Shaping a minibinder against a PA2169 family four-helix-bundle protein

The starting design was a 63-residue minibinder that laid two helices against a largely helical patch of its target, a PA2169 family four-helix-bundle protein from Bacteroidota. All structures here were predicted, and all binding outcomes came from scoring their interfaces, not from measurement.

Target sequence: MKANNEKLIAVLNDLIRINYDRIEGYEKAVEEIRDFSEAEIKSIFIKMADDSRKHRTELTQAVVQLGGEPATDTTTAGDIYRVWMDVKTTFAGNDVLASLQLCEYGEDKALEAYKTALATDVTWPTDIRAMIEKERASLKSSHDRIKRYRDEYASAEKSSH

Starting binder sequence: SIYDEQKAFLRPIRAVLERLAQEALDTGDLNPRKLGAIVRNAGRVAELMPQVEREEAEARRRQ

Backbone model:
């Protein structure tokens, strides 16, 4: 196996783990919102977990085609963060706003991971690079949507006296 | 190191969980949801600390 392919497999596995983190983060966020009237926010979180399942599948196929062993689990940093998420949302007064704030932060970290991956000094197969850039664009769109909902909820909370 | 940062993150979480448990006992607030969160996350912290230590040891062997 060439040194370039070993680096490329490592990069793809980092992104697989990030998508495991996203799936678990959004599923946790859905669980934390008990109010039926928040069906729209829940459906958005579900979609974003599903987007990461698709990304995980695509990245796994690329690792296998390169002869690598795909990652099968989340990052340790993400596992630690989700402990914090669980504690904060359980003891917070506003679980929807808290969930949106925590998901927005998670999206920032995921975008940072994709930026780091694309900056890696490897020879990129064109199709793999294009796949990662498309996934990054999807994450950017998700991030901007979550941020908009967070800002709207924060505004509404201030207005409600 | 990244491992030192992760341990520095986990220790305050453990302290917070211990304080929340003590406050529940002191006040008699036995809300099952809050108590459940304390118990499950104490278990997760107990698993995560050795995991960080194993990853740190593995990283040193690769030098």
């Amino acid at each position: 196996m060439k040194a370039n392919n070993e680096k490329l497999i490592a990069v793809l596995n980092d992104l697989i783990r990030i998508n495991y983190d996203r799936i678990e983060g959004y599923e946790k966020a859905v669980e934390e919102i008990r109010d039926f009237s928040e069906a729209e926010i829940k459906s958005i979180f579900i979609k974003m977990a599903d987007d990461s399942r698709k990304h995980r599948t695509e990245l796994t196929q690329a690792v296998v085609q390169l002869g690598g062993e795909p990652a099968t689990d989340t990052t340790t940093a993400g596992d630690i963060y989700r402990v914090w998420m669980d504690v904060k949302t359980t003891f917070a007064g506003n679980d929807v706003l808290a969930s949106l704030q925590l998901c927005e932060y998670g999206e920032d970290k995921a975008l940072e991971a994709y930026k780091t991956a694309l900056a890696t000094d490897v020879t990129w197969p064109t199709d793999i690079r294009a796949m990662i850039e498309k996934e990054r664009a999807s994450l950017k769109s998700s991030h901007d949507r979550i941020k908009r909902y967070r800002d709207e909820y924060a505004s509404a909370e201030k207005s409600s006296h | 190191s990244i491992y030192d940062e992760q341990k520095a993150f986990l220790r305050p979480i453990r302290a917070v969980l211990e304080r929340l448990a003590q406050e529940a006992l002191d006040t008699g607030d036995l809300n099952p949801r809050k108590l459940g969160a304390i118990v499950r996350n104490a278990g997760r912290v107990a698993e995560l600390m050795p995991q960080v230590e194993r990853e740190e040891a593995e990283a040193r062997r690769r030098q």

On the binder's first helix, Q6, F9 and L10 gathered around target I80, I13 met target V83 and W84, and L20 reached target F91. The second helix ran from target T90 and F91, past D86 and V83, to T76. Each step changed the parent, meaning the best design up to that point.

1. I13V shortened a first-helix side chain that rested against target V83 and W84. Predicted affinity was essentially unchanged, and the parent was kept. Valine only grazed V83 and no longer met W84, which suggested that the extra reach of isoleucine contributed little.

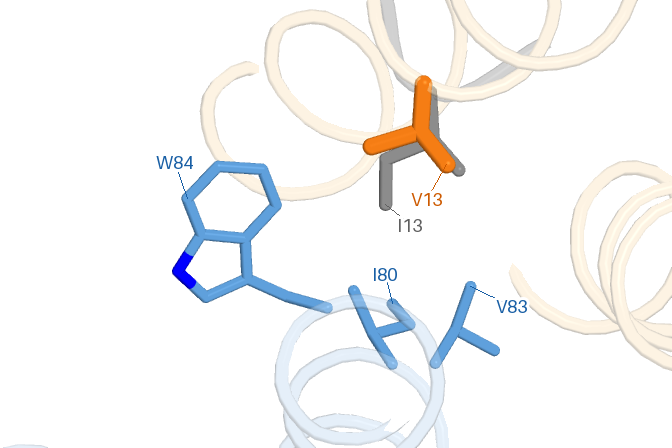
Binder substitution I13V, with the old side chain in gray, the new one in orange, and target I80, V83 and W84 in blue. Each close-up shows one of several predicted models, with close polar atoms joined by dashes; only those that persist from model to model count as bonds in the text.

2. L48M replaced a second-helix leucine lying against target D79 and I80. The variant was inferior by the score and was dropped. Methionine kept both contacts and added target V83, but binder Q51 lost its hydrogen bond to target T76. The longer, more flexible chain may have unsettled this end of the helix.

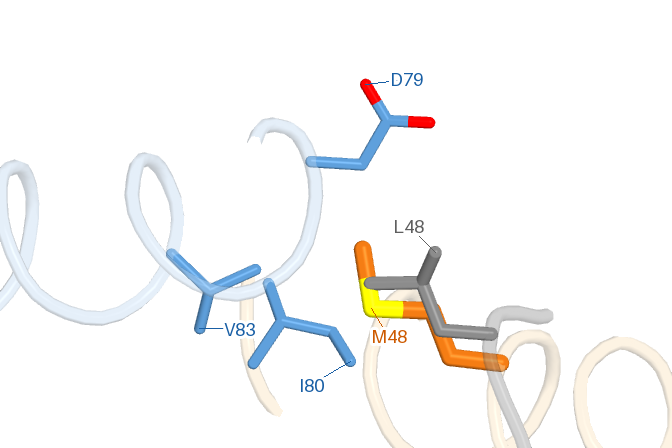
L48M beside target D79, I80 and V83.

3. L48K put a positive charge in place of the same leucine, next to target D79 and I80. Predicted binding was far weaker, so leucine stayed. The binder could no longer be placed reliably. Lysine might in principle pair with D79, but both results at this position pointed to a need for leucine's compact, nonpolar shape.

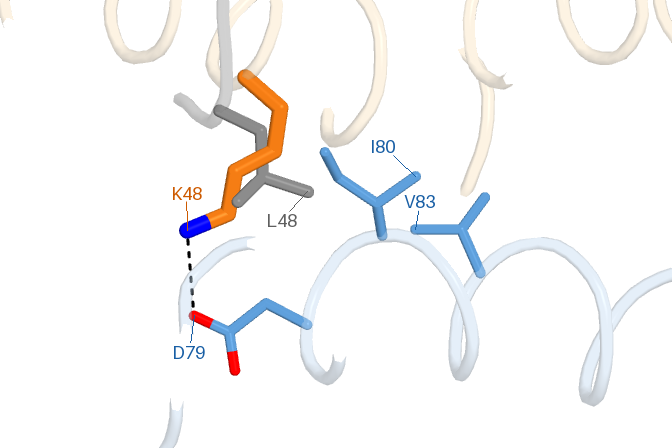
L48K with target D79, I80 and V83.

4. A37Y exchanged a small second-helix residue, in contact with target T90, for a large aromatic one. Predicted affinity decreased sharply, and alanine was retained. No dependable binding arrangement emerged. Alanine often sits where helices approach closely, and there was probably no room for a ring.

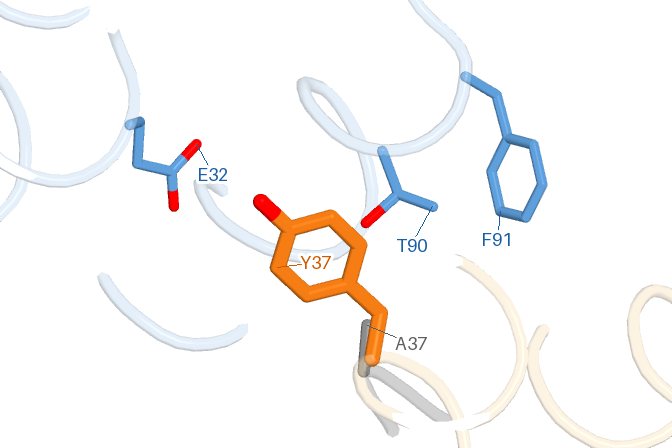
A37Y near target E32, T90 and F91.

5. V16F enlarged a first-helix residue that only brushed target W84. By the score it was level with the parent, which remained in place. Phenylalanine settled against target V87, showing that a new hydrophobic contact need not bring a net gain.

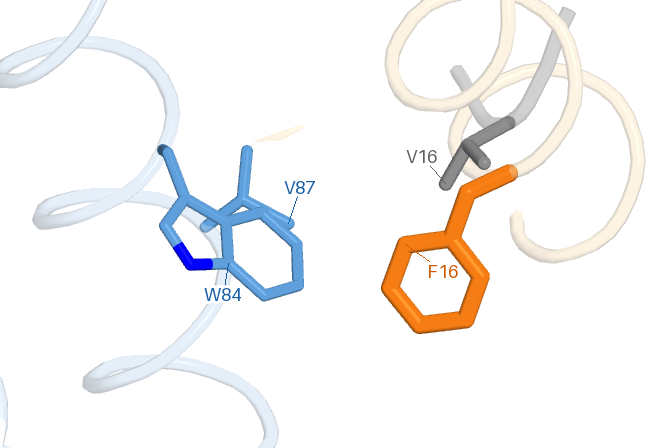
V16F alongside target W84 and V87.

6. L10E introduced an acid where a first-helix leucine leaned on target I80. This substitution was expected to reduce affinity greatly and was discarded. The binder's position became uncertain, plausibly because a carboxylate pressed against isoleucine gives up water without gaining a polar partner.

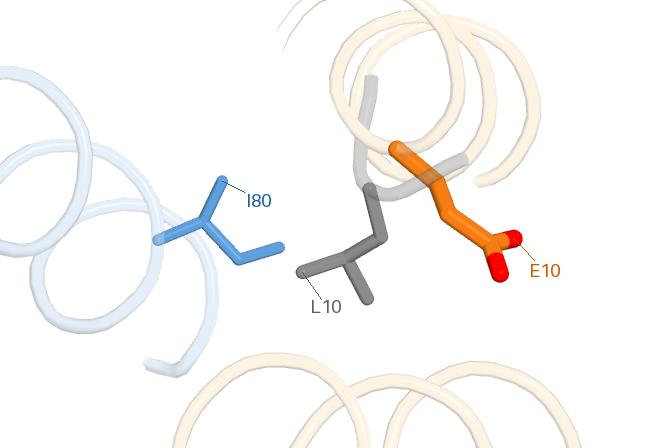
L10E next to target I80.

7. N41L removed a second-helix amide that nestled among target V83, D86 and V87 and formed a hydrogen bond to D86. The result was far inferior by the score, and asparagine stayed. The prediction gave no trustworthy complex. Leucine is of broadly similar size but cannot make that side-chain bond, so this site probably needed polarity as well as fit.

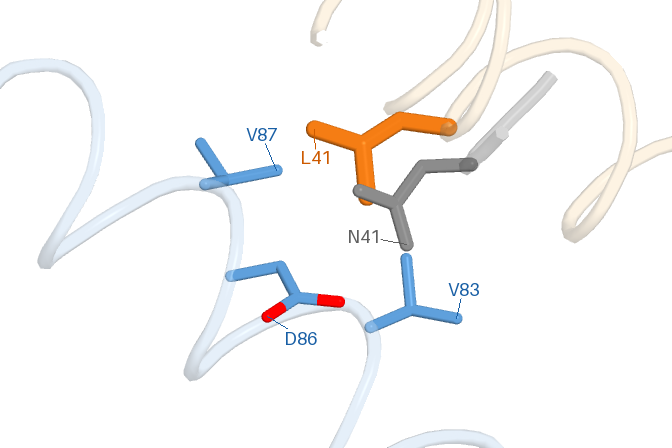
N41L among target V83, D86 and V87.

8. Q6M changed a first-helix glutamine that touched target I80. Predicted affinity increased, and the variant became the parent. Methionine held on to I80 while also reaching target T76 and A77. Its flexible, nonpolar chain likely covered this surface better than an amide could.

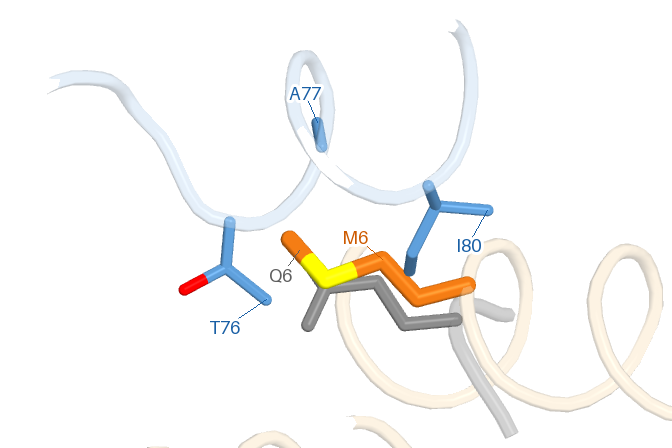
Q6M with target T76, A77 and I80.

9. M6V swapped that methionine, which spanned target T76, A77 and I80, for a short, branched residue. Predicted binding was much weaker, leaving methionine in the parent. The modelled placement was too uncertain to assign contacts. Since glutamine had also served better than valine, length seemed important here, and valine's lower preference for helices may have added to the cost.

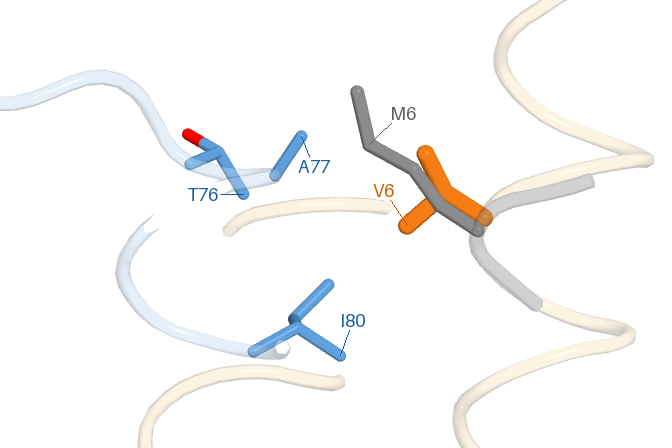
M6V beside target T76, A77 and I80.

10. R44K substituted one basic residue for another at a second-helix position adjoining target V83. Affinity was expected to stay about the same, and arginine was kept. Lysine preserved the V83 contact and came near the like-charged target K28, apparently without much penalty.

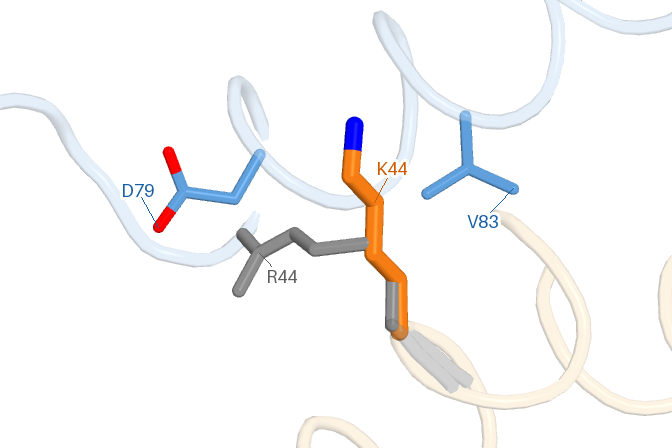
R44K near target D79 and V83.

11. Q51D replaced a second-helix glutamine that both lay against target T76 and hydrogen-bonded to it. A large decrease in predicted affinity followed, and the parent stood. Aspartate found no consistent partner. Elsewhere, binder I13 gained contact with target V83, but binder F9 lost target Y81 and binder L17 lost target V87. The shorter acid probably could not reach T76, and losing that anchor may have shifted the binder.

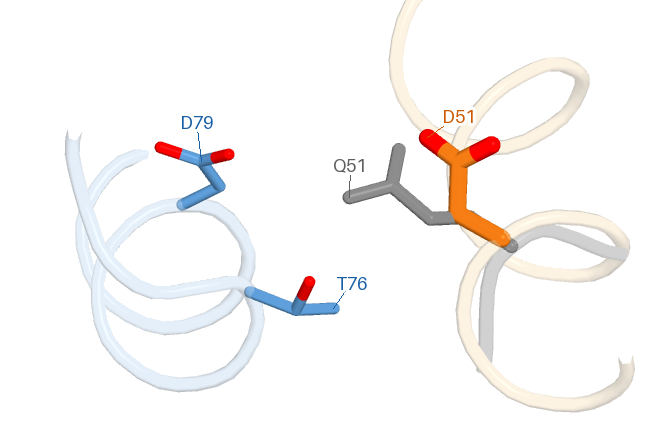
Q51D alongside target T76 and D79.

12. P12F placed an aromatic ring at a first-helix proline that had no lasting contact with the target. The variant was superior by the score and was carried forward, joining Q6M. Phenylalanine met target W84, while binder V16 also closed onto W84 and binder I13 onto target V83. Covering the tryptophan and removing a proline from the helix could each have helped, and this step could not separate the two.

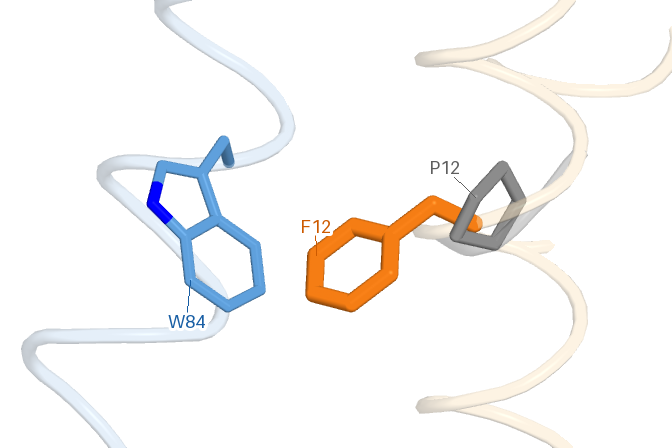
P12F next to target W84.

13. F9M took away a first-helix ring that by then contacted target I80, Y81 and W84. Predicted binding hardly moved, so phenylalanine remained. Methionine kept I80 and W84 but not Y81, implying that nonpolar bulk mattered more here than aromatic character.

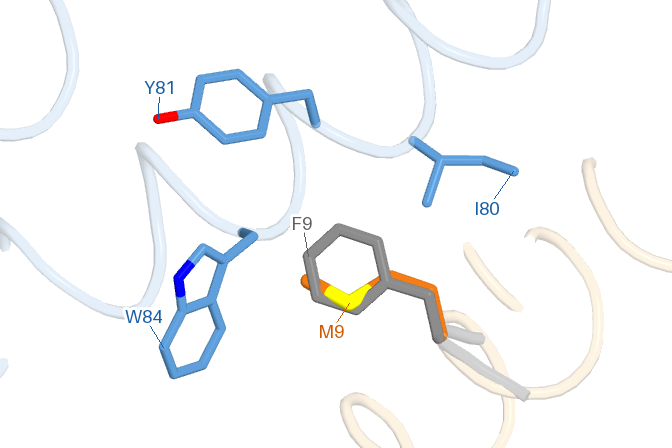
F9M among target I80, Y81 and W84.

14. L20K brought a charge to the first-helix position resting on target F91. It was expected to reduce affinity and was not adopted. Lysine still lay against F91, so the contacts alone did not explain the loss. Its slender, charged chain was presumably a poorer cover for the ring than leucine.

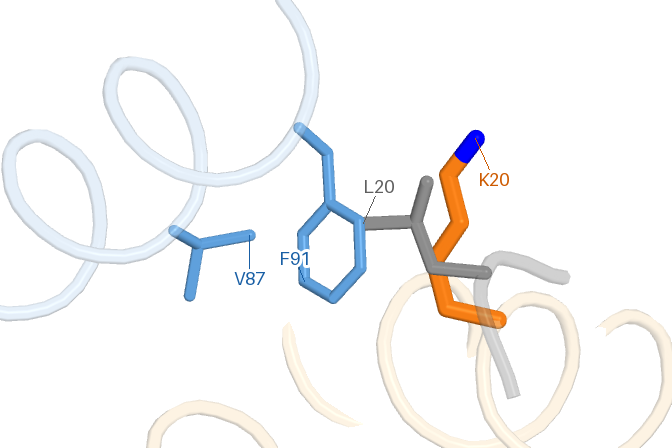
L20K with target V87 and F91.

15. V52A trimmed a second-helix valine that made only glancing contact with target T76 and I80. Predicted binding was stronger, and the substitution entered the parent. Alanine merely skimmed T76, and no new contact accounted for the gain. Its greater preference for helices, or relief of crowding, may have been responsible.

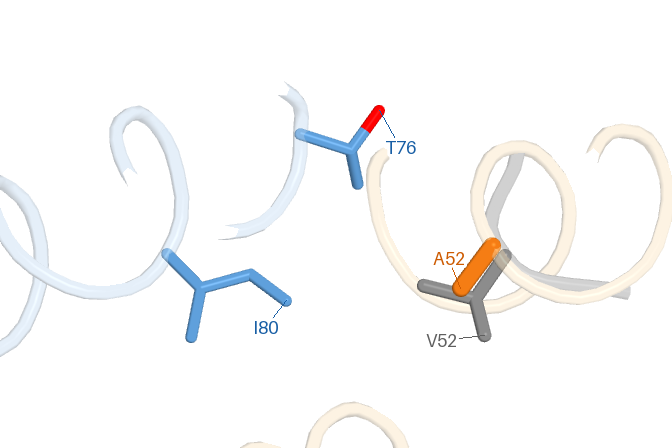
V52A near target T76 and I80.

16. I13F added bulk where the binder's isoleucine sat against target V83 and W84. Predicted affinity decreased steeply, and isoleucine was retained. The new ring touched target I80, V83 and W84, but binder F9 lost target I80, Y81 and W84, and binder R40 came close to the like-charged target K28. The ring seemed to displace its neighbor, in a space that had earlier tolerated the smaller valine.

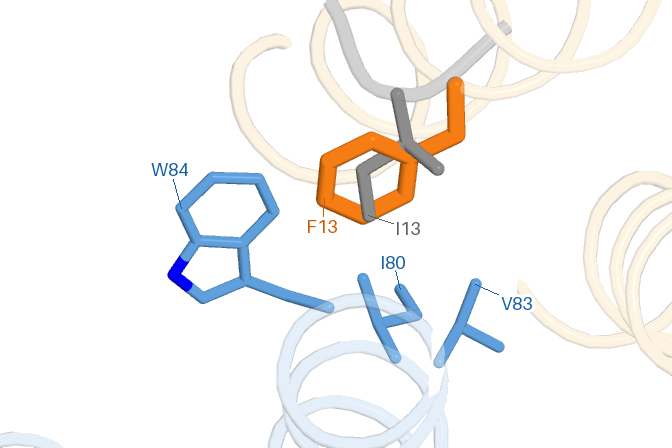
I13F beside target I80, V83 and W84.

17. R44S cut the binder's long arginine, lying along target V83, down to a small polar residue. The score showed no real difference, and the parent was unchanged. Serine scarcely reached V83. Together with the lysine result, this suggested that neither length nor charge mattered much at this position.

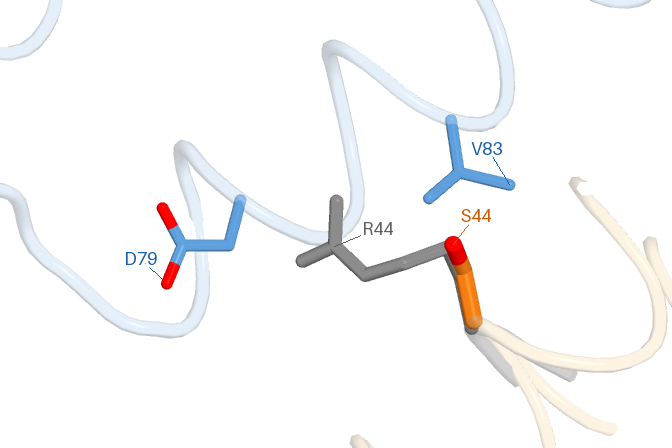
R44S with target D79 and V83.

The best design overall was Q6M+P12F+V52A. It was far superior to the start by the score, and its interface was predicted with confidence.

Final binder sequence: SIYDEMKAFLRFIRAVLERLAQEALDTGDLNPRKLGAIVRNAGRVAELMPQAEREEAEARRRQ

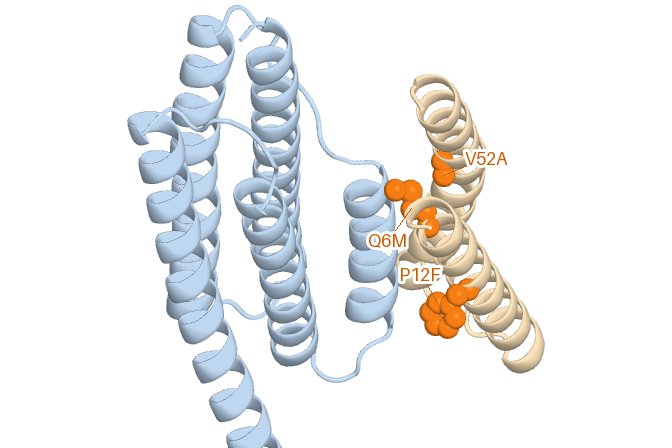
The whole final complex, with the target in pale blue, the binder in pale orange, and side chains that differ from the start as orange spheres.

Against this target, the predictions favored a binder that covered the nonpolar stripe of I80, V83, W84, V87 and F91. On the binder's first helix, that meant a long methionine at 6, nonpolar bulk at 9, leucines at 10 and 20, phenylalanine at 12 against target W84, and a modest aliphatic residue at 13. On the second helix, they favored alanines at 37 and 52, leucine at 48, and two hydrogen-bonding amides: N41 for target D86 and Q51 for target T76. Binder positions 16 and 44 tolerated the alternatives tried.

The predictions argued against charge at binder positions 10, 20 and 48, aromatic rings at 13 and 37, short side chains at 6 and 51, and a nonpolar replacement at 41. They also cautioned against gaining contacts at one position at the expense of those a neighbor already made.